# Redesigning an antibody against a HicB antitoxin

The target is a type II toxin-antitoxin system HicB family antitoxin from Aliikangiella, possibly a single domain of it: MLIYKGFIGQIDYDSETHRLVGEVVNSVDLLEFDGNSAEEIKLNFQRCVDEYLDFQKEMIGVSPTPFVGNFTICLSTDKQDKVIKAAQSQGESVSHWLNRRVDSYLSRYFSKKIA

The starting binder is an antibody Fv: VH: EVQLQESGPSLVKPSQTLSLTCSVTGDSKFSNRSSWIRKFPGNKLEYMGYIRYGGRTRYHPSLKSRISITRDTSKNQYYLQLNSVTTEDTATYYCARFLGVYWGQGTSVTVSS VL: DIVLTQSPATLSVTPGDSVSLSCRASQSVGELLHWYQQKSHESPRLLIKYASTLISGIPSRFSGSGSGTDFTLSINSVETEDFGMYFCQQGYKRTLTFGGGTKLEIK

The two are predicted to dock like this:
């Protein structure tokens, strides 16, 4: 895994295309990067993060904080298999797939405060 | 200060290839999401696709067989090709930078015999 | 793909009125819902990101709310410069989509 300015970049092998791809696993937005070598994909990870930070500073007026901390959960083998297959079918990493579903649930859970 | 400018033909015949250029000035950084978006008559917007720093693309599924987005980083330009156009491809075409902050002025393209 | 349904299609108002524009997603997009304005003969302009975060330089009479599937753009005391098209856009899926738009026009 790559780390830059608190953001964590996970590099994966896409078995369908036989190519290296990357994703930031602790950002609110879907931040993808790629490259044709280990050096290039590391550089492009850093450039992707820098562009994201520049956007947040210029347009929103705050520096974004990446998600801090990790949770370890234990899932049954059956649930792990289902989660892996579901993430693959959406073209997402397991981490990103899970975070989006948790975001969706939390949004519904707290939406009852609408006046 | 970033400026984007679309250029290309305003009229294309059916079955031909539409080719557009986006020129970027005022920013030395090439965006990791250099995008093409079009607006149809009737004010409907379609996100066509984008290209990333490593040259990988992501396209709208309905266009995947006909679309190509490429770039030339030395010229700070990126390009749209849309093959086998029909009258349904008549639209205003915009280039846009990552996260939708910077847009070109748009270029109107009519597909007609 | 995620379908975004905007309502009403057209909203006719007098300057000074306060209005709300609706965007409903076919599935949850969390807070990754963004609002754009497009005036005649202009390019779209980003107003609000992440459902409720006002973009720098956008007047404070614009605000956004909602999460999941139901989102609202509000304009408090519409000014003459606000007439035009308003679009929502989701950034939740890799295939980005726009809503059908709401036209805000003078009554």
């Amino acid at each position: 895994m790559l780390i830059y300015k608190g953001f964590i970049g996970q590099i994966d092998y896409d078995s369908e295309t036989h190519r290296l791809v990357g994703e930031v696993v602790n950002s609110v937005d879907l931040l993808e990067f790629d490259g044709n070598s280990a050096e290039e994909i590391k550089l492009n990870f850093q450039r992707c993060v820098d562009e994201y930070l520049d956007f947040q500073k210029e347009m929103i007026g705050v520096s974004p904080t990446p998600f801090v901390g990790n949770f370890t959960i234990c899932l049954s083998t059956d649930k792990q298999d289902k989660v892996i297959k579901a993430a693959q079918s959406q073209g997402e990493s397991v981490s990103h797939w899970l975070n989006r579903r948790v975001d969706s649930y939390l949004s519904r859970y707290f939406s009852k405060k609408i006046a | 200060e970033v400026q984007l400018q679309e250029s290309g033909p305003s009229l294309v015949k059916p079955s031909q290839t539409l080719s557009l250029t986006c020129s970027v000035t005022g920013d030395s950084k090439f965006s990791n999401r250099s995008s093409w978006i079009r607006k149809f008559p009737g004010n409907k917007l379609e996100y066509m696709g984008y290209i990333r720093y490593g040259g990988r693309t992501r396209y709208h599924p309905s266009l995947k067989s006909r679309i190509s987005i490429t770039r030339d980083t030395s010229k700070n330009q990126y390009y749209l090709q849309l093959n086998s156009v029909t009258t349904e491809d008549t639209a205003t075409y915009y280039c846009a930078r990552f996260l939708g902050v910077y847009w070109g002025q748009g270029t109107s393209v009519t597909v007609s015999s | 793909d995620i379908v975004l349904t905007q309502s009403p299609a057209t909203l006719s108002v007098t300057p000074g009125d306060s209005v709300s524009l609706s965007c409903r997603a076919s599935q949850s997009v969390g807070e990754l819902l963004h609002w754009y304005q497009q005036k005649s003969h202009e390019s779209p302009r980003l107003l609000i990101k992440y459902a409720s975060t006002l973009i720098s330089g956008i007047p404070s009479r614009f605000s956004g709310s909602g999460s999941g599937t139901d989102f609202t753009l509000s304009i408090n005391s519409v000014e003459t410069e606000d007439f035009g098209m308003y679009f929502c856009q989701q950034g939740y899926k890799r295939t980005l989509t726009f809503g059908g738009g709401t036209k805000l026009e003078i009554k």

The site combines acidic strand and loop residues, including Glu32 and Asp34, with a helical stretch carrying Glu51, Phe55 and Met59. Binder residues are marked HC (heavy chain) or LC (light chain) and numbered sequentially along each chain; unmarked residues are the target's. All structures and binding effects here are computed, not measured, and may be mistaken.

## HC G55P + LC R94I

What do proline in CDR-H2 and isoleucine in CDR-L3 do together? The design ranks lower than the start. HC Pro55 rests against Arg19, but LC Ile94 gives up arginine's salt bridges to Glu23 and Glu32. That loss is a plausible cause, though neither change is tested alone.

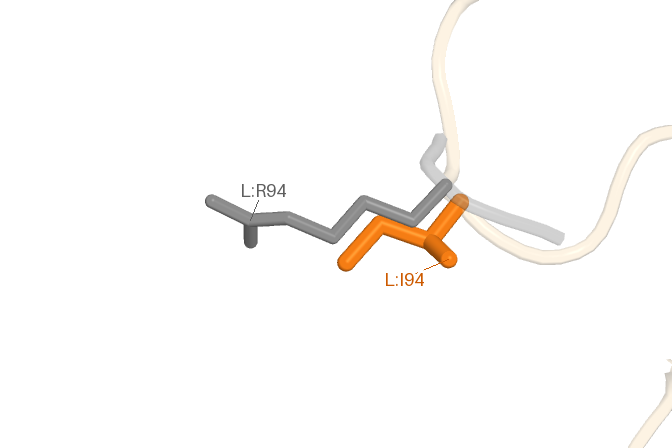
LC R94I, with the old binder overlaid on the new pose and no target residue near enough to draw; close-ups show old side chains gray, new ones orange and target residues blue. Dashes in these pictures mark polar contacts in a single prediction; the text goes by what most predictions agree on, which may be fewer bonds.

## LC Y92V

Does CDR-L3 need this tyrosine? Valine is predicted to be harmless. It leaves Arg100 and only grazes the target, suggesting that the ring's contact matters little. The start remains the current lead.

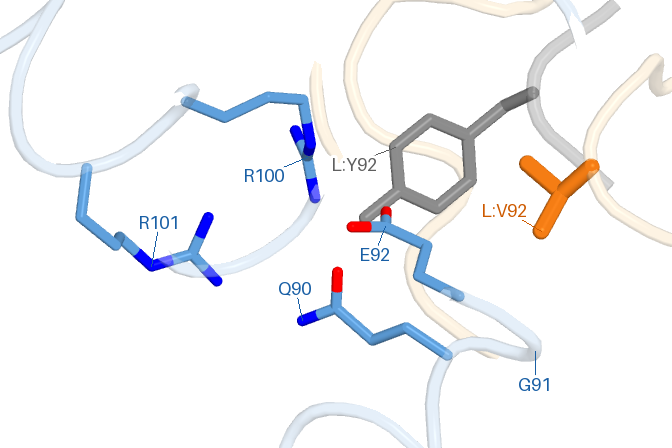
LC Y92V near Gln90, Gly91, Glu92, Arg100 and Arg101.

## HC Y53R

How does arginine fare here in CDR-H2? It ranks about level and is not kept. Tyrosine's packing against Asn44 and Arg47 disappears, but the pose shifts and HC Phe30 meets Leu31 and Tyr52, perhaps compensating.

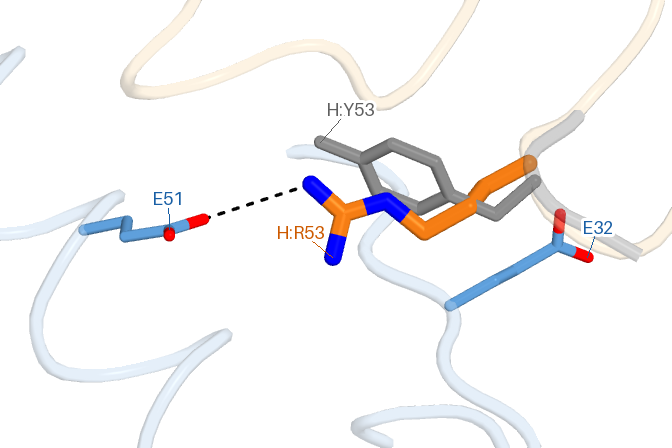
HC Y53R with Glu32 and Glu51, the old binder overlaid on the new pose.

## HC R56A

What if this CDR-H2 arginine shrinks to alanine? Predicted affinity rises sharply, making this the current lead. Alanine retains the packing and backbone hydrogen bond with Asp34 and also touches Arg19. HC Gly54 gains a backbone bond to Asn36, and HC Arg33 pairs with Glu32 as HC Arg58 lets go. Removing a long, positive side chain near Arg19 probably helps the loop settle.

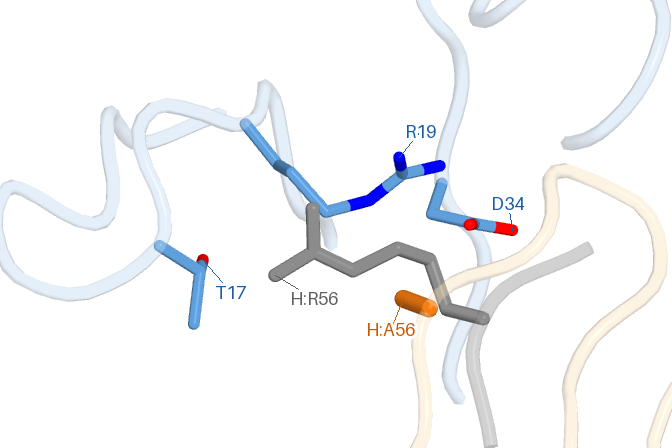
HC R56A beside Thr17, Arg19 and Asp34.

## HC R52L

Can leucine replace a CDR-H2 arginine that pairs with Glu32? The design ranks higher and becomes the current lead. Leucine loses the salt bridge but lies along Glu32, Phe33 and Asp34. Meanwhile, HC Arg58 pairs with Asp14 and Glu32, and HC Lys64 with Glu16. Position 52 seems able to supply packing while others handle the charge.

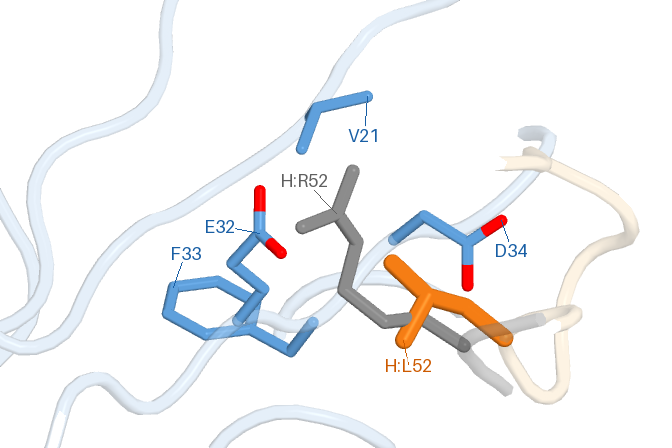
HC R52L with Val21, Glu32, Phe33 and Asp34, the old binder overlaid on the new pose.

## LC K49F + LC S56L

What comes of more hydrophobic side chains in the framework and CDR-L2? Predicted affinity holds steady, and the current lead stays. LC Phe49 adds Ile60 to its Phe55 contact, while LC Leu56 keeps the backbone bond to Met59 and reaches Ile60 and Gly61. LC Arg94 loses its salt bridge to Glu23, possibly offsetting the extra packing.

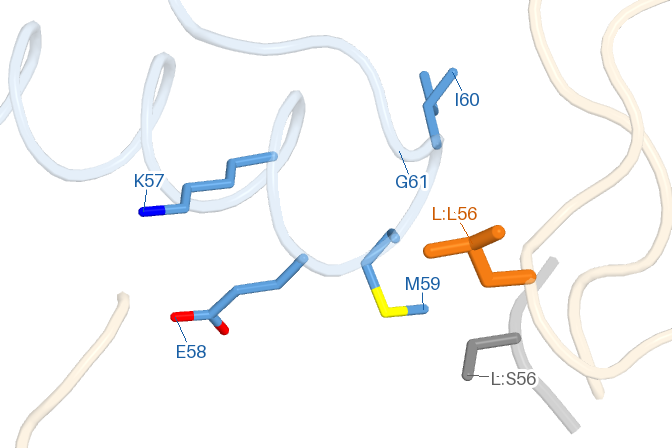
LC S56L alongside Lys57, Glu58, Met59, Ile60 and Gly61.

## HC F98A + HC L99F

What happens when the CDR-H3 phenylalanine moves along one position? The pair is predicted to be helpful and joins the current lead. HC Ala98 surrenders most of the old ring's contact with Glu51 and Phe55. However, HC Phe99 nestles against Leu31, Tyr52 and Phe55, where leucine had no consistent contact, and HC Val101 regains Met59. The ring seems better placed, though this step cannot separate the two changes.

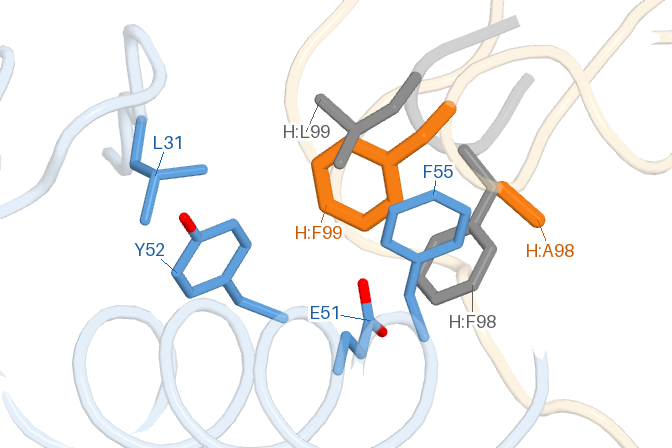
HC F98A + HC L99F with Leu31, Glu51, Tyr52 and Phe55.

## HC F99E

Can glutamate take that ring's place? Predicted affinity falls, so phenylalanine stays. Glutamate loses Leu31 and Tyr52 and merely brushes Phe55. A negative charge probably suits this hydrophobic patch poorly, especially with Glu51 nearby.

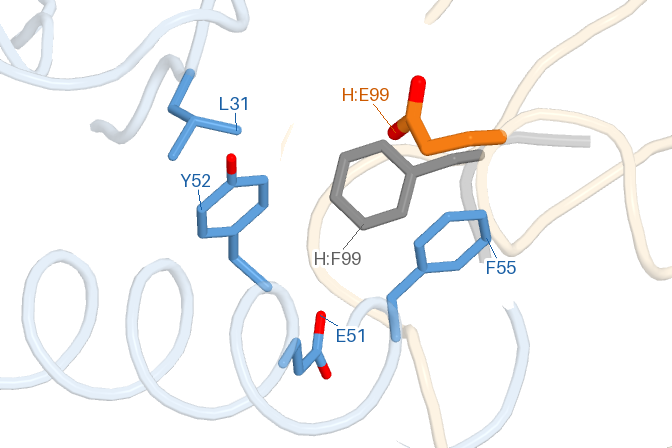
HC F99E facing Leu31, Glu51, Tyr52 and Phe55.

## HC G54L

What does a side chain do at this CDR-H2 glycine? Leucine is predicted to be harmful and is dropped. It adds packing against Asp34, Glu40 and Asn44, and the backbone still bonds to Arg19 and Asp34, but no longer to Asn36. Glycine may permit a fit that bulk disturbs.

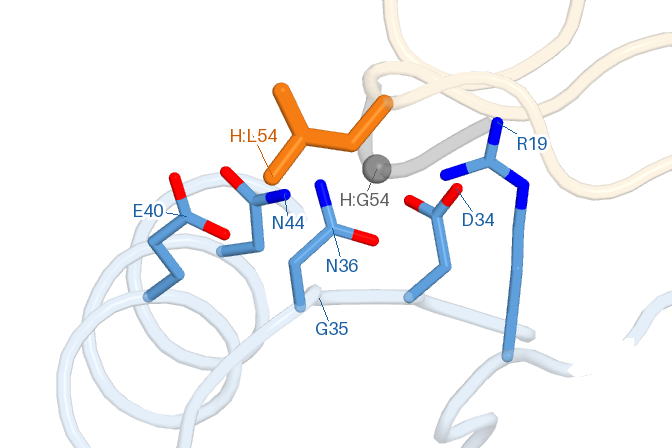
HC G54L among Arg19, Asp34, Gly35, Asn36, Glu40 and Asn44.

## LC Y92Q

How does glutamine do at this CDR-L3 position? The ranking is essentially unchanged, as is the current lead. Neither residue holds a lasting target contact here, which fits the earlier tolerance of valine.

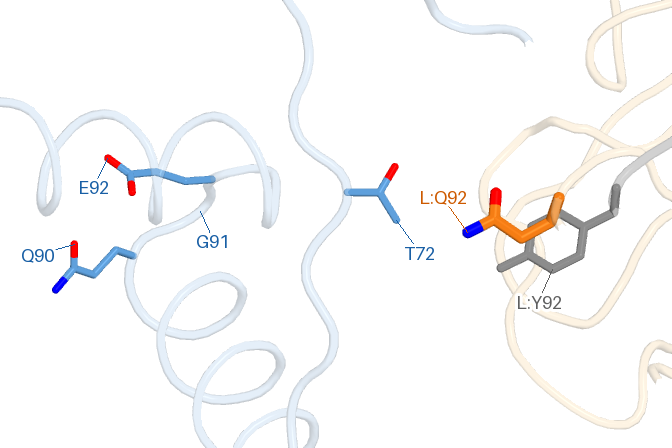
LC Y92Q near Thr72, Gln90, Gly91 and Glu92.

## LC K49R

What about arginine for this framework lysine? The change is predicted to be neutral and is left behind. Arginine keeps the Phe55 contact and adds a salt bridge to Asp29. The contacts do not explain why this brings no gain.

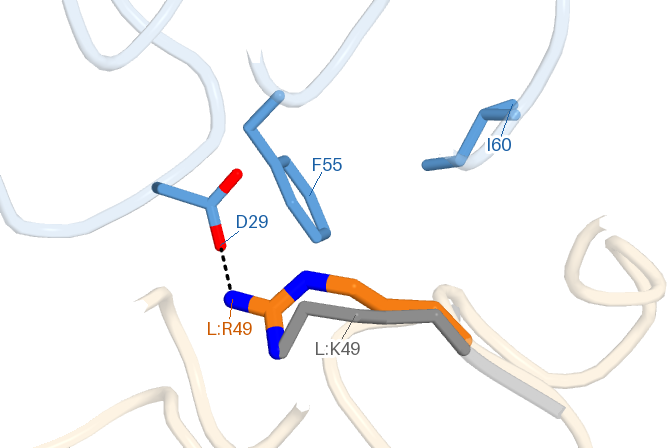
LC K49R with Asp29, Phe55 and Ile60.

## HC L52G + HC G55W

What follows from redistributing bulk within CDR-H2? The design ranks far lower than the current lead. HC Gly52 loses nearly all of leucine's packing, while HC Trp55 spreads across Arg19, Asp34, Gly35 and Asn36. The pose shifts, breaking hydrogen bonds from HC Asn32 to Glu32 and from HC Gly54 to Arg19. Lost support, new bulk or both could be responsible.

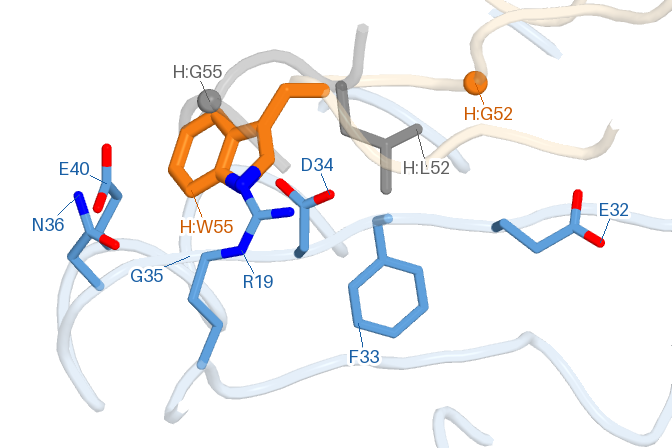
HC L52G + HC G55W with Arg19, Glu32, Phe33, Asp34, Gly35, Asn36 and Glu40.

## HC G54Y

How does an aromatic ring fare at position 54? Predicted affinity falls, and glycine stays. Tyrosine covers Asp34, Gly35, Glu40 and Asn44, but HC Tyr53 loses its packing on Asn44. As with leucine, the backbone bond to Asn36 disappears.

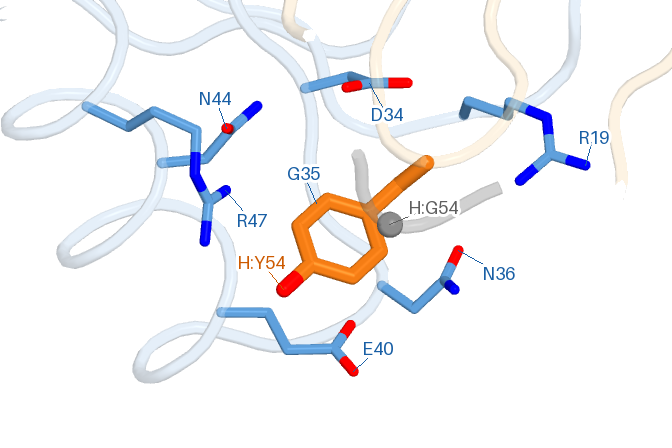
HC G54Y among Arg19, Asp34, Gly35, Asn36, Glu40, Asn44 and Arg47.

## HC F30H + HC G54K

And lysine there, with histidine in CDR-H1? The pair ranks lower and is set aside. HC Lys54 forms a salt bridge with Glu40 but again lacks the Asn36 bond. HC His30 keeps only Phe55, losing phenylalanine's contacts with Glu51 and Asp54, so either change could contribute.

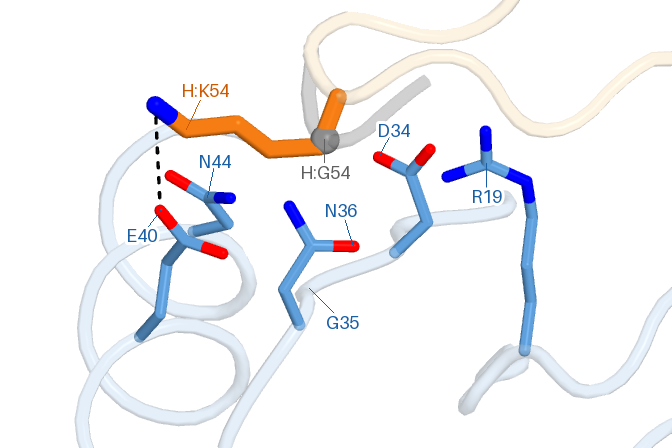
HC G54K among Arg19, Asp34, Gly35, Asn36, Glu40 and Asn44.

## HC N32R

What does arginine do at this CDR-H1 position? It is predicted to be harmless, without displacing the current lead. It preserves asparagine's hydrogen bonds to Glu51 and the Glu32 backbone, along with the Cys48 contact, but loses Arg47. No salt bridge forms, which may explain why the charge adds nothing.

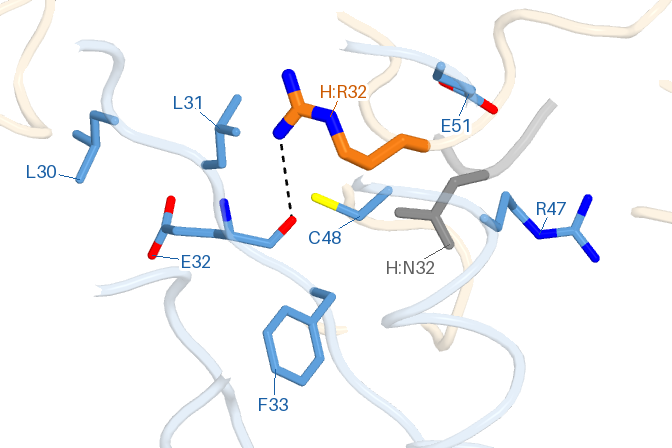
HC N32R with Leu30, Leu31, Glu32, Phe33, Arg47, Cys48 and Glu51.

## What this target wants

The best design carries HC R52L + HC R56A + HC F98A + HC L99F and ranks far higher than the start, with a confidently predicted interface: VH: EVQLQESGPSLVKPSQTLSLTCSVTGDSKFSNRSSWIRKFPGNKLEYMGYILYGGATRYHPSLKSRISITRDTSKNQYYLQLNSVTTEDTATYYCARAFGVYWGQGTSVTVSS VL: DIVLTQSPATLSVTPGDSVSLSCRASQSVGELLHWYQQKSHESPRLLIKYASTLISGIPSRFSGSGSGTDFTLSINSVETEDFGMYFCQQGYKRTLTFGGGTKLEIK

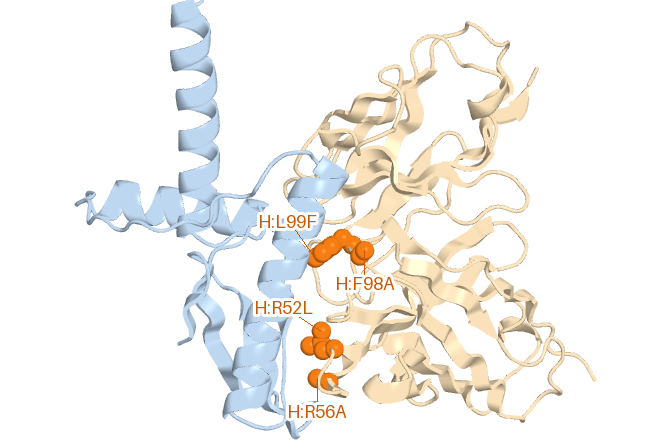
The final complex, with the target pale blue, the binder pale orange and side chains that differ from the start as orange spheres.

The predictions favor a compact CDR-H2 whose backbone hydrogen-bonds to Arg19, Asp34 and Asn36. That means glycine at HC 54, a small residue at HC 56, and leucine at HC 52 lying along Glu32 to Asp34. They also favor an aromatic ring at HC 99, tested alongside alanine at HC 98, against Leu31, Tyr52 and Phe55.

Around these, the modelled interface uses HC Arg58 and LC Arg94 to pair with the acidic strands, CDR-H1 to hydrogen-bond with Glu51, and CDR-L2 to cover Met59 and Ile60. The changes tried at LC 49 and LC 92 make little difference.

The predictions argue against bulk at HC 54, negative charge at HC 99, and stripping HC 52 while enlarging HC 55. Here, extra contacts or a new salt bridge do not guarantee higher predicted affinity.